The site on Cmr5, a CRISPR type III-B/RAMP module-associated protein from Alicyclobacillus, poses a problem of mixed chemistry. Its largely helical surface places leucine, valine and aromatic side chains beside histidine, lysine and arginine, so a binder must cover nonpolar patches while accommodating their polar and charged neighbours. All structures and binding outcomes here are computational predictions, not measurements, and only experiments could confirm them.

Target sequence: MQPRAVQWLQRAKNLVREAADTRVRSEYASLARGLPALLHQSGLFQTIAYLESRSRRASNNPTAHGLVLAHLASLLSPFTGMKELKTDELTQMKLHEYLVVSRLSLEAASWLKRMVEIQFGDEEEPHA

Starting minibinder, 64 residues: MSEEETAERIRDFFDRLERGEPIDEEEAEEVVRLALGTKDEDLRADLRRYSPGNLRELRILFLR

Predicted structure:
Amino acid sequence: MQPRAVQWLQRAKNLVREAADTRVRSEYASLARGLPALLHQSGLFQTIAYLESRSRRASNNPTAHGLVLAHLASLLSPFTGMKELKTDELTQMKLHEYLVVSRLSLEAASWLKRMVEIQFGDEEEPHA
Amino acid sequence: MSEEETAERIRDFFDRLERGEPIDEEEAEEVVRLALGTKDEDLRADLRRYSPGNLRELRILFLR
Repeated sequence: MQPRAVQWLQRAKNLVREAADTRVRSEYASLARGLPALLHQSGLFQTIAYLESRSRRASNNPTAHGLVLAHLASLLSPFTGMKELKTDELTQMKLHEYLVVSRLSLEAASWLKRMVEIQFGDEEEPHA
Repeated sequence: MSEEETAERIRDFFDRLERGEPIDEEEAEEVVRLALGTKDEDLRADLRRYSPGNLRELRILFLR
């Protein structure tokens, strides 16, 4: 419990800083602010499916949905043992594993949201 | 088991899950099946507060 909060604080801080340096920082911030609510409303599978479907690129540029998905997966990786979080992998989990990962995803999403609020909230961000 | 006892069991399971207590697969399957069968709308609303709140999703993925 204590080690997880400290680890996720540090990692979420760095992940959000990475997103701040991208063309999609504003959309990333909007997604991250809404991610905990989306998980509550839709559940883990539908949320990951949504992010996955919108993460596809027409170019080499990252999408905000792809970054959010990658960042969520990164925070969860010590518990899932996986580098990526995809719907195919979610369907392979046992029920108890899925329930635990779903609970942890809410915590991870909350840290991403908090770090966006801290890092973007201290700067007036242009709306572009 | 009464509906009140069933609801209490379901809430206790998800409270334990939220606290990070170990979760047994057989218990998880039983509790999710009970939750899918409930007619208690207050319980269904409460379950959306817990992750994972989407019982239809759980039925599709795990309880065919």

In the starting model, binder helix 1 lies against target Leu99, Val100 and Arg103, helix 2 against target Lys94, Leu95 and His96, and helix 4 mainly against target Phe45 and Tyr98. Helix 3 and the following loop reach target His40 and Ser102. Every mutation is in the binder, and each candidate is built from and compared with the incumbent, the best design so far.

The candidate Glu25Trp, Glu57Trp and Phe62Val ranks far worse than the starting design and has no reliable pose. Binder Glu25 in helix 2 had hydrogen-bonded to target Leu95 and His96, and Glu57 in helix 4 to target Gln46 and Tyr98, while Phe62 covered target Lys94, Leu95 and Tyr98. Polar bonds and aromatic packing are disturbed together, so their effects cannot be separated.

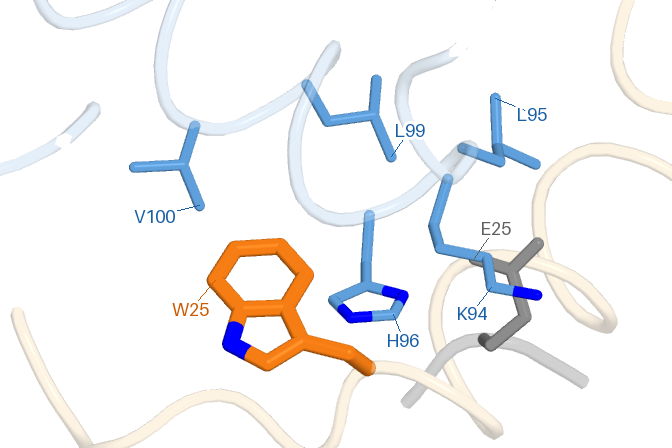
Glu25Trp near target Lys94, Leu95 and His96, with the old side chain gray, the new one orange and target residues blue. These views use one predicted model apiece and draw its polar contacts as dashes; the discussion ignores those that don't recur across predictions.

Asn54Asp alone greatly reduces predicted binding. Binder Asn54, in the loop before helix 4, only grazes target Ser42 and Gly43, and the variant cannot be placed with confidence. Such light contacts do not explain the loss.

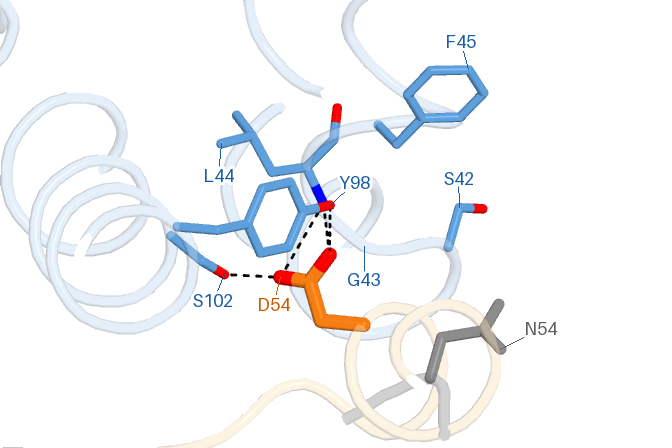
Asn54Asp near target Ser42, Gly43 and Phe45.

With Glu29Asp and Ser51Arg, the modelled interface deteriorates sharply and the pose becomes uncertain. Binder Glu29 in helix 2 had rested on target Leu95, and loop residue Ser51 had brushed target Leu99 and Ser102. Aspartate has less reach, and arginine may be too large for the loop position.

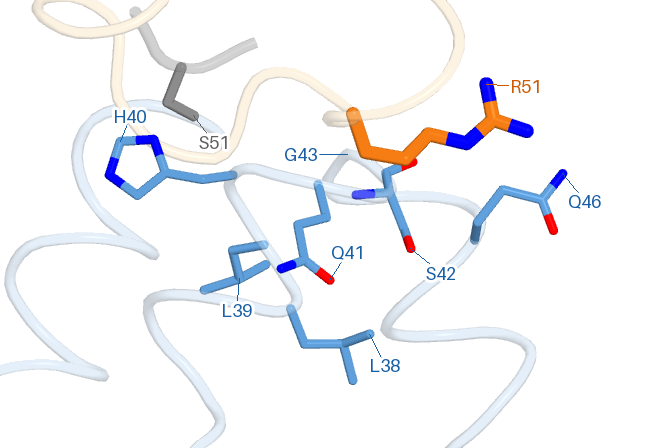
Ser51Arg, overlaid on the earlier design's pose, near target His40, Gln41 and Ser42.

Asp24Glu, Pro52Lys and Leu61Val are together predicted to destabilize the complex severely, leaving no dependable pose. Binder Asp24 had little contact with target His96, but Pro52 packed against target Ser102, and Leu61 in helix 4 against target Phe45 and Tyr98. Losing proline's rigidity or leucine's reach could each contribute.

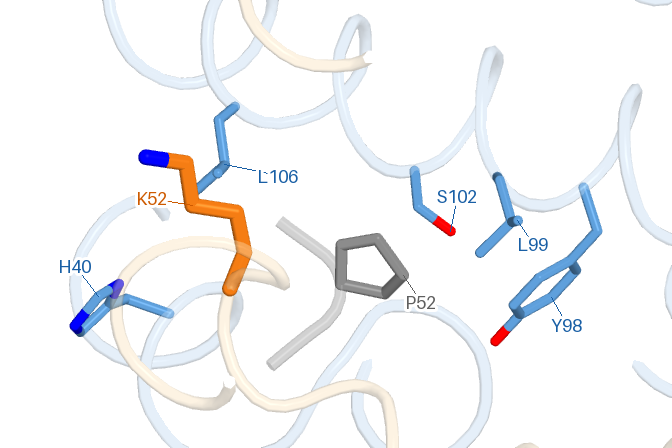
Pro52Lys near target His40, Ser102 and Leu106.

Glu25Arg with Leu61Val also ranks far worse, without a credible pose. Arginine replaces the acid bonded to target Leu95 and His96, and valine again shortens the side chain facing target Phe45 and Tyr98. The recurrence casts suspicion on Leu61Val but does not isolate it.

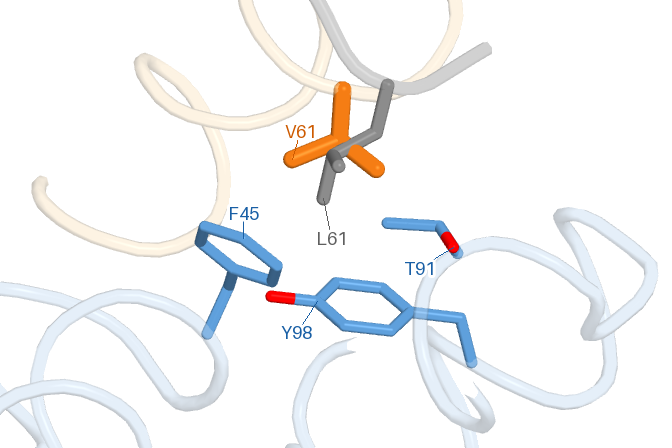
Leu61Val near target Phe45, Thr91 and Tyr98.

Predicted binding falls steeply with Leu61Thr and Phe62Ile, and no firm pose emerges. Both original residues had packed on target Tyr98. Their smaller, beta-branched replacements may cover that ring poorly and are less favourable in a helix.

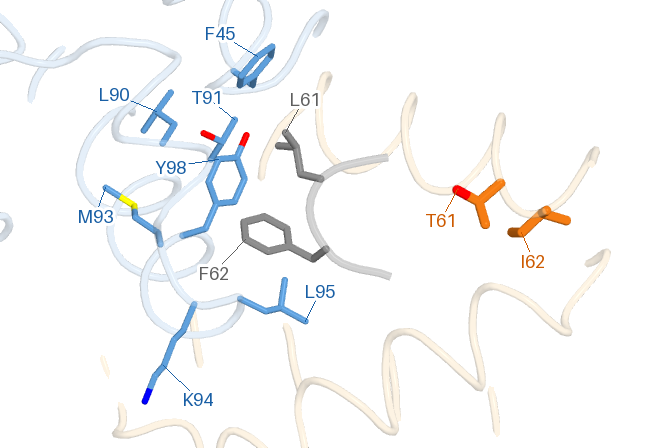
Leu61Thr and Phe62Ile, overlaid on the earlier design's pose, near target Phe45, Leu95 and Tyr98.

Glu25Lys improves predicted binding and becomes the incumbent. The glutamate's hydrogen bonds to target Leu95 and His96 disappear, and the lysine only skims target His96. Elsewhere, binder Glu18 trades packing for a salt bridge with target Arg103, and binder Tyr50 gains packing on target Leu99. Against this, binder Ala28 and Leu58 lose contact with target Leu95 and Leu99 respectively, and binder Arg49 approaches the like-charged target Arg103. The benefit may come from this wider resettling, since the lysine itself touches so little.

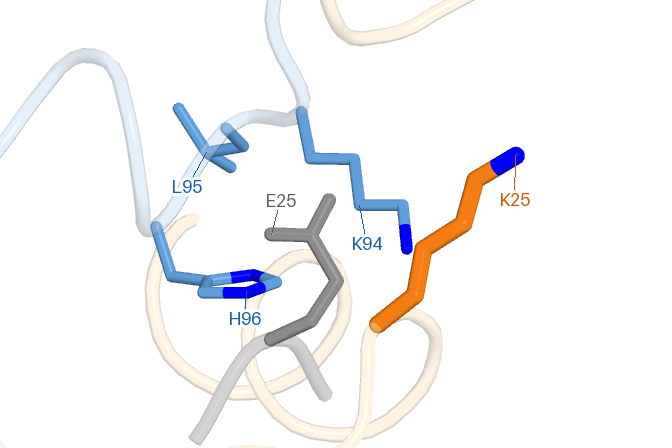
Glu25Lys near target Lys94, Leu95 and His96.

On this Lys25 background, Ile23Glu with Asn54Asp ranks far worse and yields no trustworthy pose. Binder loop residue Ile23 had packed on target His96, whereas Asn54 had no stable target contact. Glutamate puts a charge in place of nonpolar packing, but Asn54Asp was already costly alone, so the cause is ambiguous.

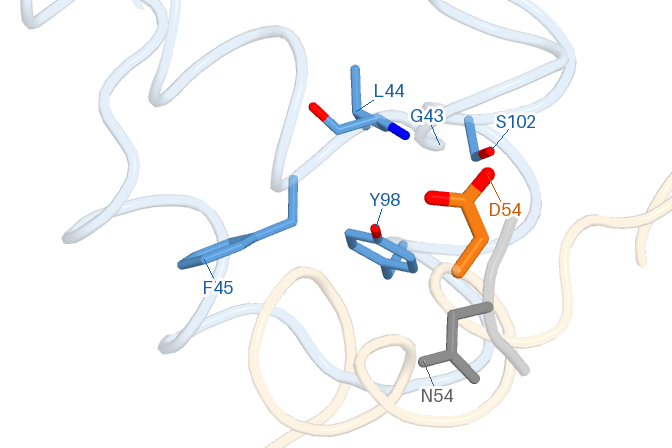
Asn54Asp, overlaid on the earlier design's pose, near target Gly43, Leu44 and Phe45.

Leu47Phe is predicted to destabilize the complex strongly, and its pose is unresolved. Binder Leu47 in helix 3 makes only marginal contact with target Leu99. The contacts offer little explanation, although a rigid ring might disturb the binder's own packing.

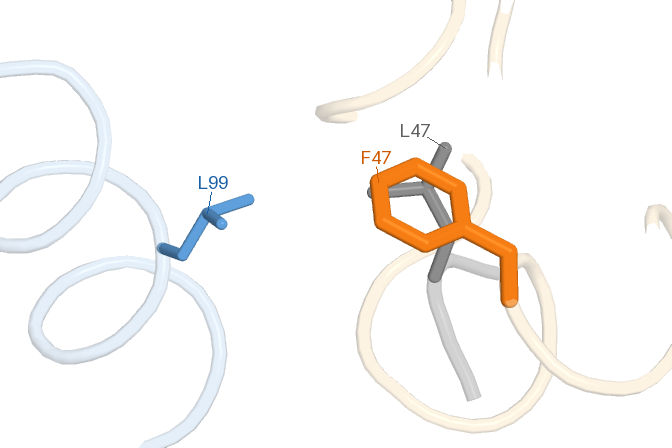
Leu47Phe, overlaid on the earlier design's pose, near target Leu99.

The combination Leu17Tyr, Ile23Leu and Glu29Gln makes the modelled interface deteriorate badly, with no convincing pose. Binder Leu17 in helix 1 had packed on target Leu99 and Val100, and Ile23 on target His96, while Glu29 only grazed target Leu95. A larger, hydroxyl-bearing ring may fit that aliphatic patch poorly.

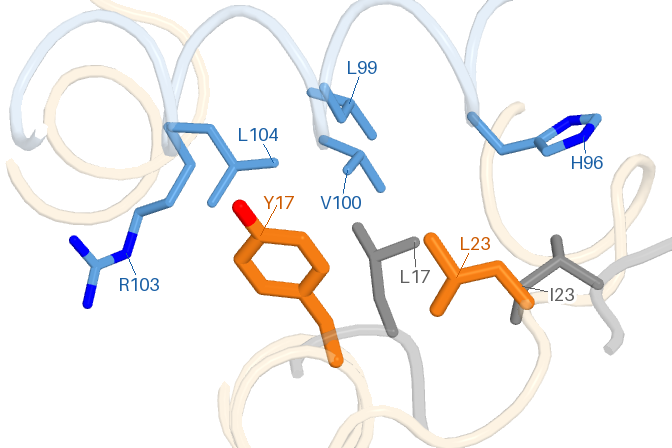
Leu17Tyr and Ile23Leu near target His96, Leu99 and Val100.

Arg48Phe, Leu58Phe and Arg59Leu greatly reduce predicted binding and leave the placement uncertain. Of these binder residues, only Leu58 in helix 4 had a steady partner, target Tyr98. Making both arginines hydrophobic may affect the binder's fold, which the interface contacts cannot show.

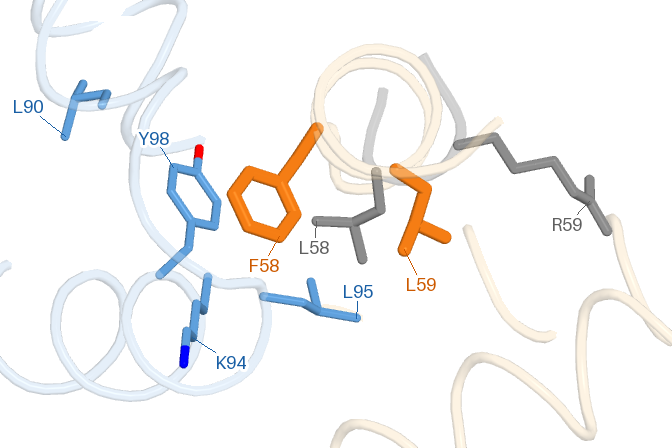
Leu58Phe and Arg59Leu near target Lys94, Leu95 and Tyr98.

The candidate Ile23Ala, Tyr50Trp and Glu57Asn ranks far below the incumbent and lacks a reliable pose. Binder Ile23 had covered target His96, Tyr50 in helix 3 had packed on target Leu99 and Arg103, and Glu57 had packed on target Phe45 and hydrogen-bonded to target Gln46. Shortening two contacting side chains is a plausible, though unisolated, cause.

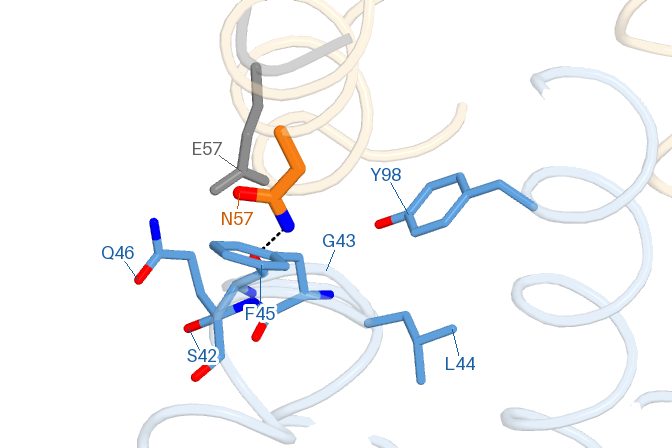
Glu57Asn near target Phe45, Gln46 and Tyr98.

With Lys25Asp, Tyr50Trp and Asn54Asp, the modelled interface improves, and all three mutations pass into the new incumbent. Where lysine hardly touched the target, binder Asp25 forms a salt bridge with target Lys94 and hydrogen-bonds to target His96. The larger ring of binder Trp50 adds target Val100 to the packing on target Leu99 and Arg103. Its backbone bond to target Ser102 persists, though its backbone bond to target Arg103 is lost, as is that between binder Gly53 and target His40.

Charge pairing and broader nonpolar coverage could both help, and neither can take sole credit. Binder Asp54 has no steady target contact, and its acceptance here suggests that its earlier cost depends on context.

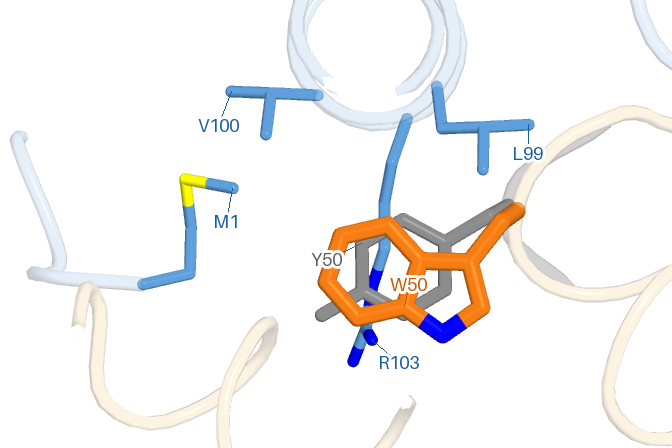
Tyr50Trp near target Leu99, Val100 and Arg103.

Asp25Glu, Leu47Ile and Phe62Tyr sharply reduce predicted binding, and no secure pose remains. The mutations lengthen the acid paired with target Lys94, reshape a residue grazing target Leu99, and add a hydroxyl to the ring on target Leu95 and Tyr98. Each is conservative, and the contacts do not reveal which matters.

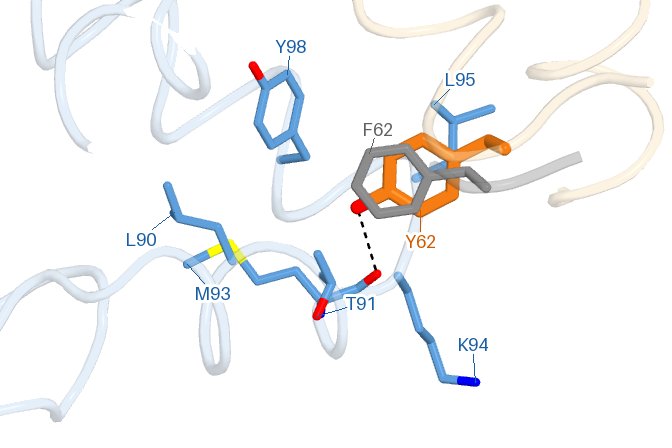
Phe62Tyr near target Lys94, Leu95 and Tyr98.

Leu17Phe, Trp50Gln and Pro52Tyr rank far worse as a set, with an indeterminate pose. Binder Leu17 and Trp50 had shared target Leu99 and Val100, and Pro52 had come to rest on target His40. Glutamine gives up the broad indole surface, while the new rings may crowd their sites.

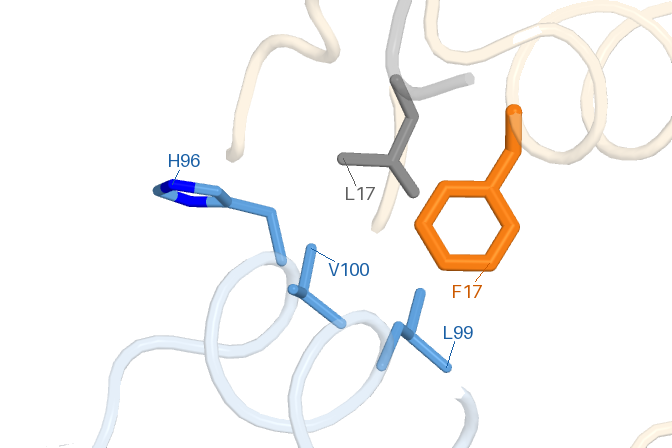
Leu17Phe near target His96, Leu99 and Val100.

A large destabilization of the complex is predicted for Asp25Glu, Ser51Arg and Phe62Gln, again without a dependable pose. Besides lengthening the acid at target Lys94, they put a bulky cation where serine brushed target Tyr98, Leu99 and Ser102. They also replace the ring on target Leu95 and Tyr98 with a polar amide, which probably suits that surface less well.

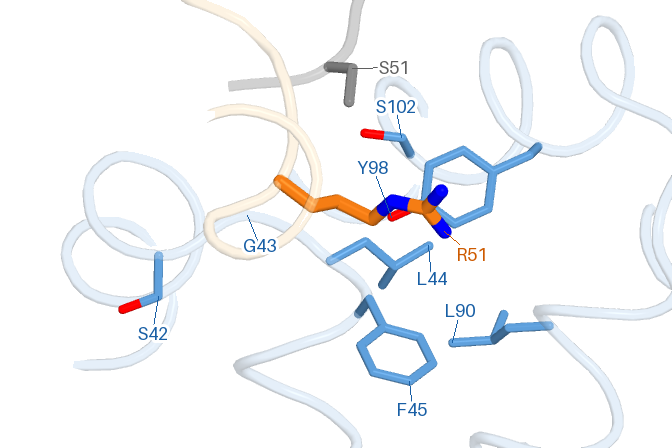
Ser51Arg, overlaid on the earlier design's pose, near target Phe45, Tyr98 and Ser102.

Glu29Lys with Ser51Ala is predicted to stabilize the complex and becomes the incumbent. Binder Lys29 packs on target Leu95, which the glutamate only grazed, presumably through its long aliphatic stem. Binder Ala51 stays in light contact with target Leu99 and Ser102. Binder Asp25 also gains packing on target Leu95 and His96 and a hydrogen bond to the latter's backbone. Helix 2 appears better seated, although the two mutations are not tested separately.

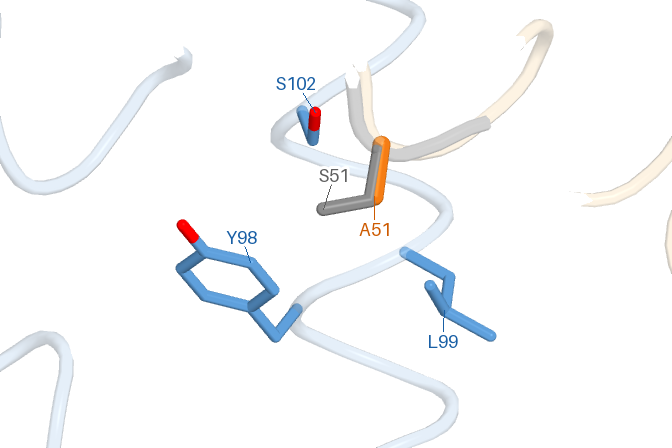
Ser51Ala near target Tyr98, Leu99 and Ser102.

Leu58Phe on its own ranks worse. The leucine packs only on target Tyr98, whereas the phenylalanine also reaches target Leu95 and Leu99. However, binder Trp50 loses the backbone hydrogen bond to target Arg103 that it has regained in the incumbent. The extra bulk may shift the neighbouring interface, so more contact need not mean better predicted binding.

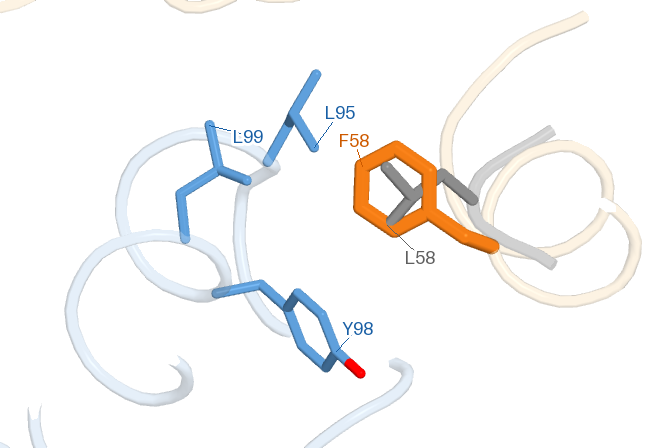
Leu58Phe near target Leu95, Tyr98 and Leu99.

Under Leu47Val, Gly53Pro and Leu58Val, the modelled interface deteriorates greatly and no pose is well supported. Binder Gly53 in the incumbent again forms a backbone hydrogen bond with target His40, which proline could disrupt because it is rigid and lacks an amide hydrogen. The valines also shorten the side chains facing target Leu99 and Tyr98.

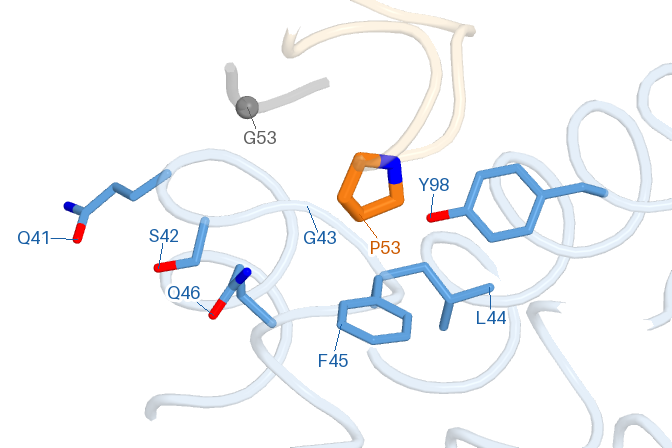
Gly53Pro, overlaid on the earlier design's pose, near target Gln41, Ser42 and Gly43.

The best design overall carries Glu25Asp, Glu29Lys, Tyr50Trp, Ser51Ala and Asn54Asp relative to the start. It ranks far better than the starting design, and its interface is predicted with confidence.

Final sequence: MSEEETAERIRDFFDRLERGEPIDDEEAKEVVRLALGTKDEDLRADLRRWAPGDLRELRILFLR

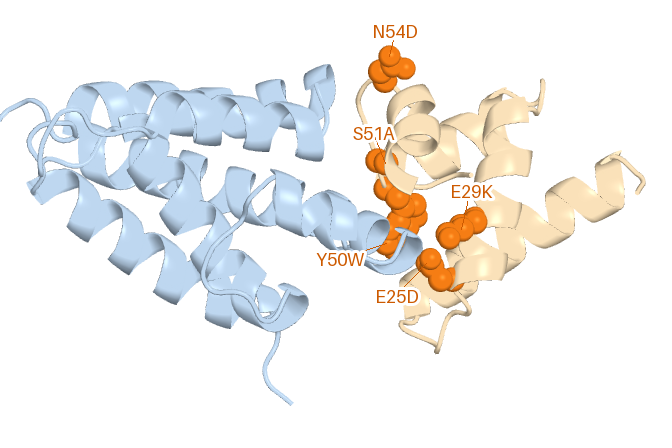
The whole final complex, with the target pale blue, the binder pale orange and side chains that differ from the start as orange spheres.

The predictions favor a binder that covers the target's nonpolar patches with closely fitted side chains. Binder Phe13, Leu17 and Trp50 cover target Leu99, with the latter two extending to target Val100. Binder Ala28, Val32 and Lys29 meet target Leu95, and Ile23 rests on target His96. In helix 4, Leu58 and Phe62 suit target Tyr98, and Leu61 suits target Phe45.

At the polar edges, the models favor acids at binder position 18 for target Arg103, position 57 for target Gln46, and position 25 for target Leu95 and His96. An acid at 25 is not essential, since lysine outranked the original glutamate. The loop is best left with a small residue at 51 and with Pro52 and Gly53 against target His40.

The clearest mutations to avoid are phenylalanine at binder positions 47 and 58, each of which reduces predicted binding alone. Asn54Asp also does so in the starting design, and its presence in the best design is no evidence of benefit. Aromatics at 17, arginine at 51, smaller residues at 61 and replacements of Phe62 appear only in poorly ranked combinations, so the case against each is less direct.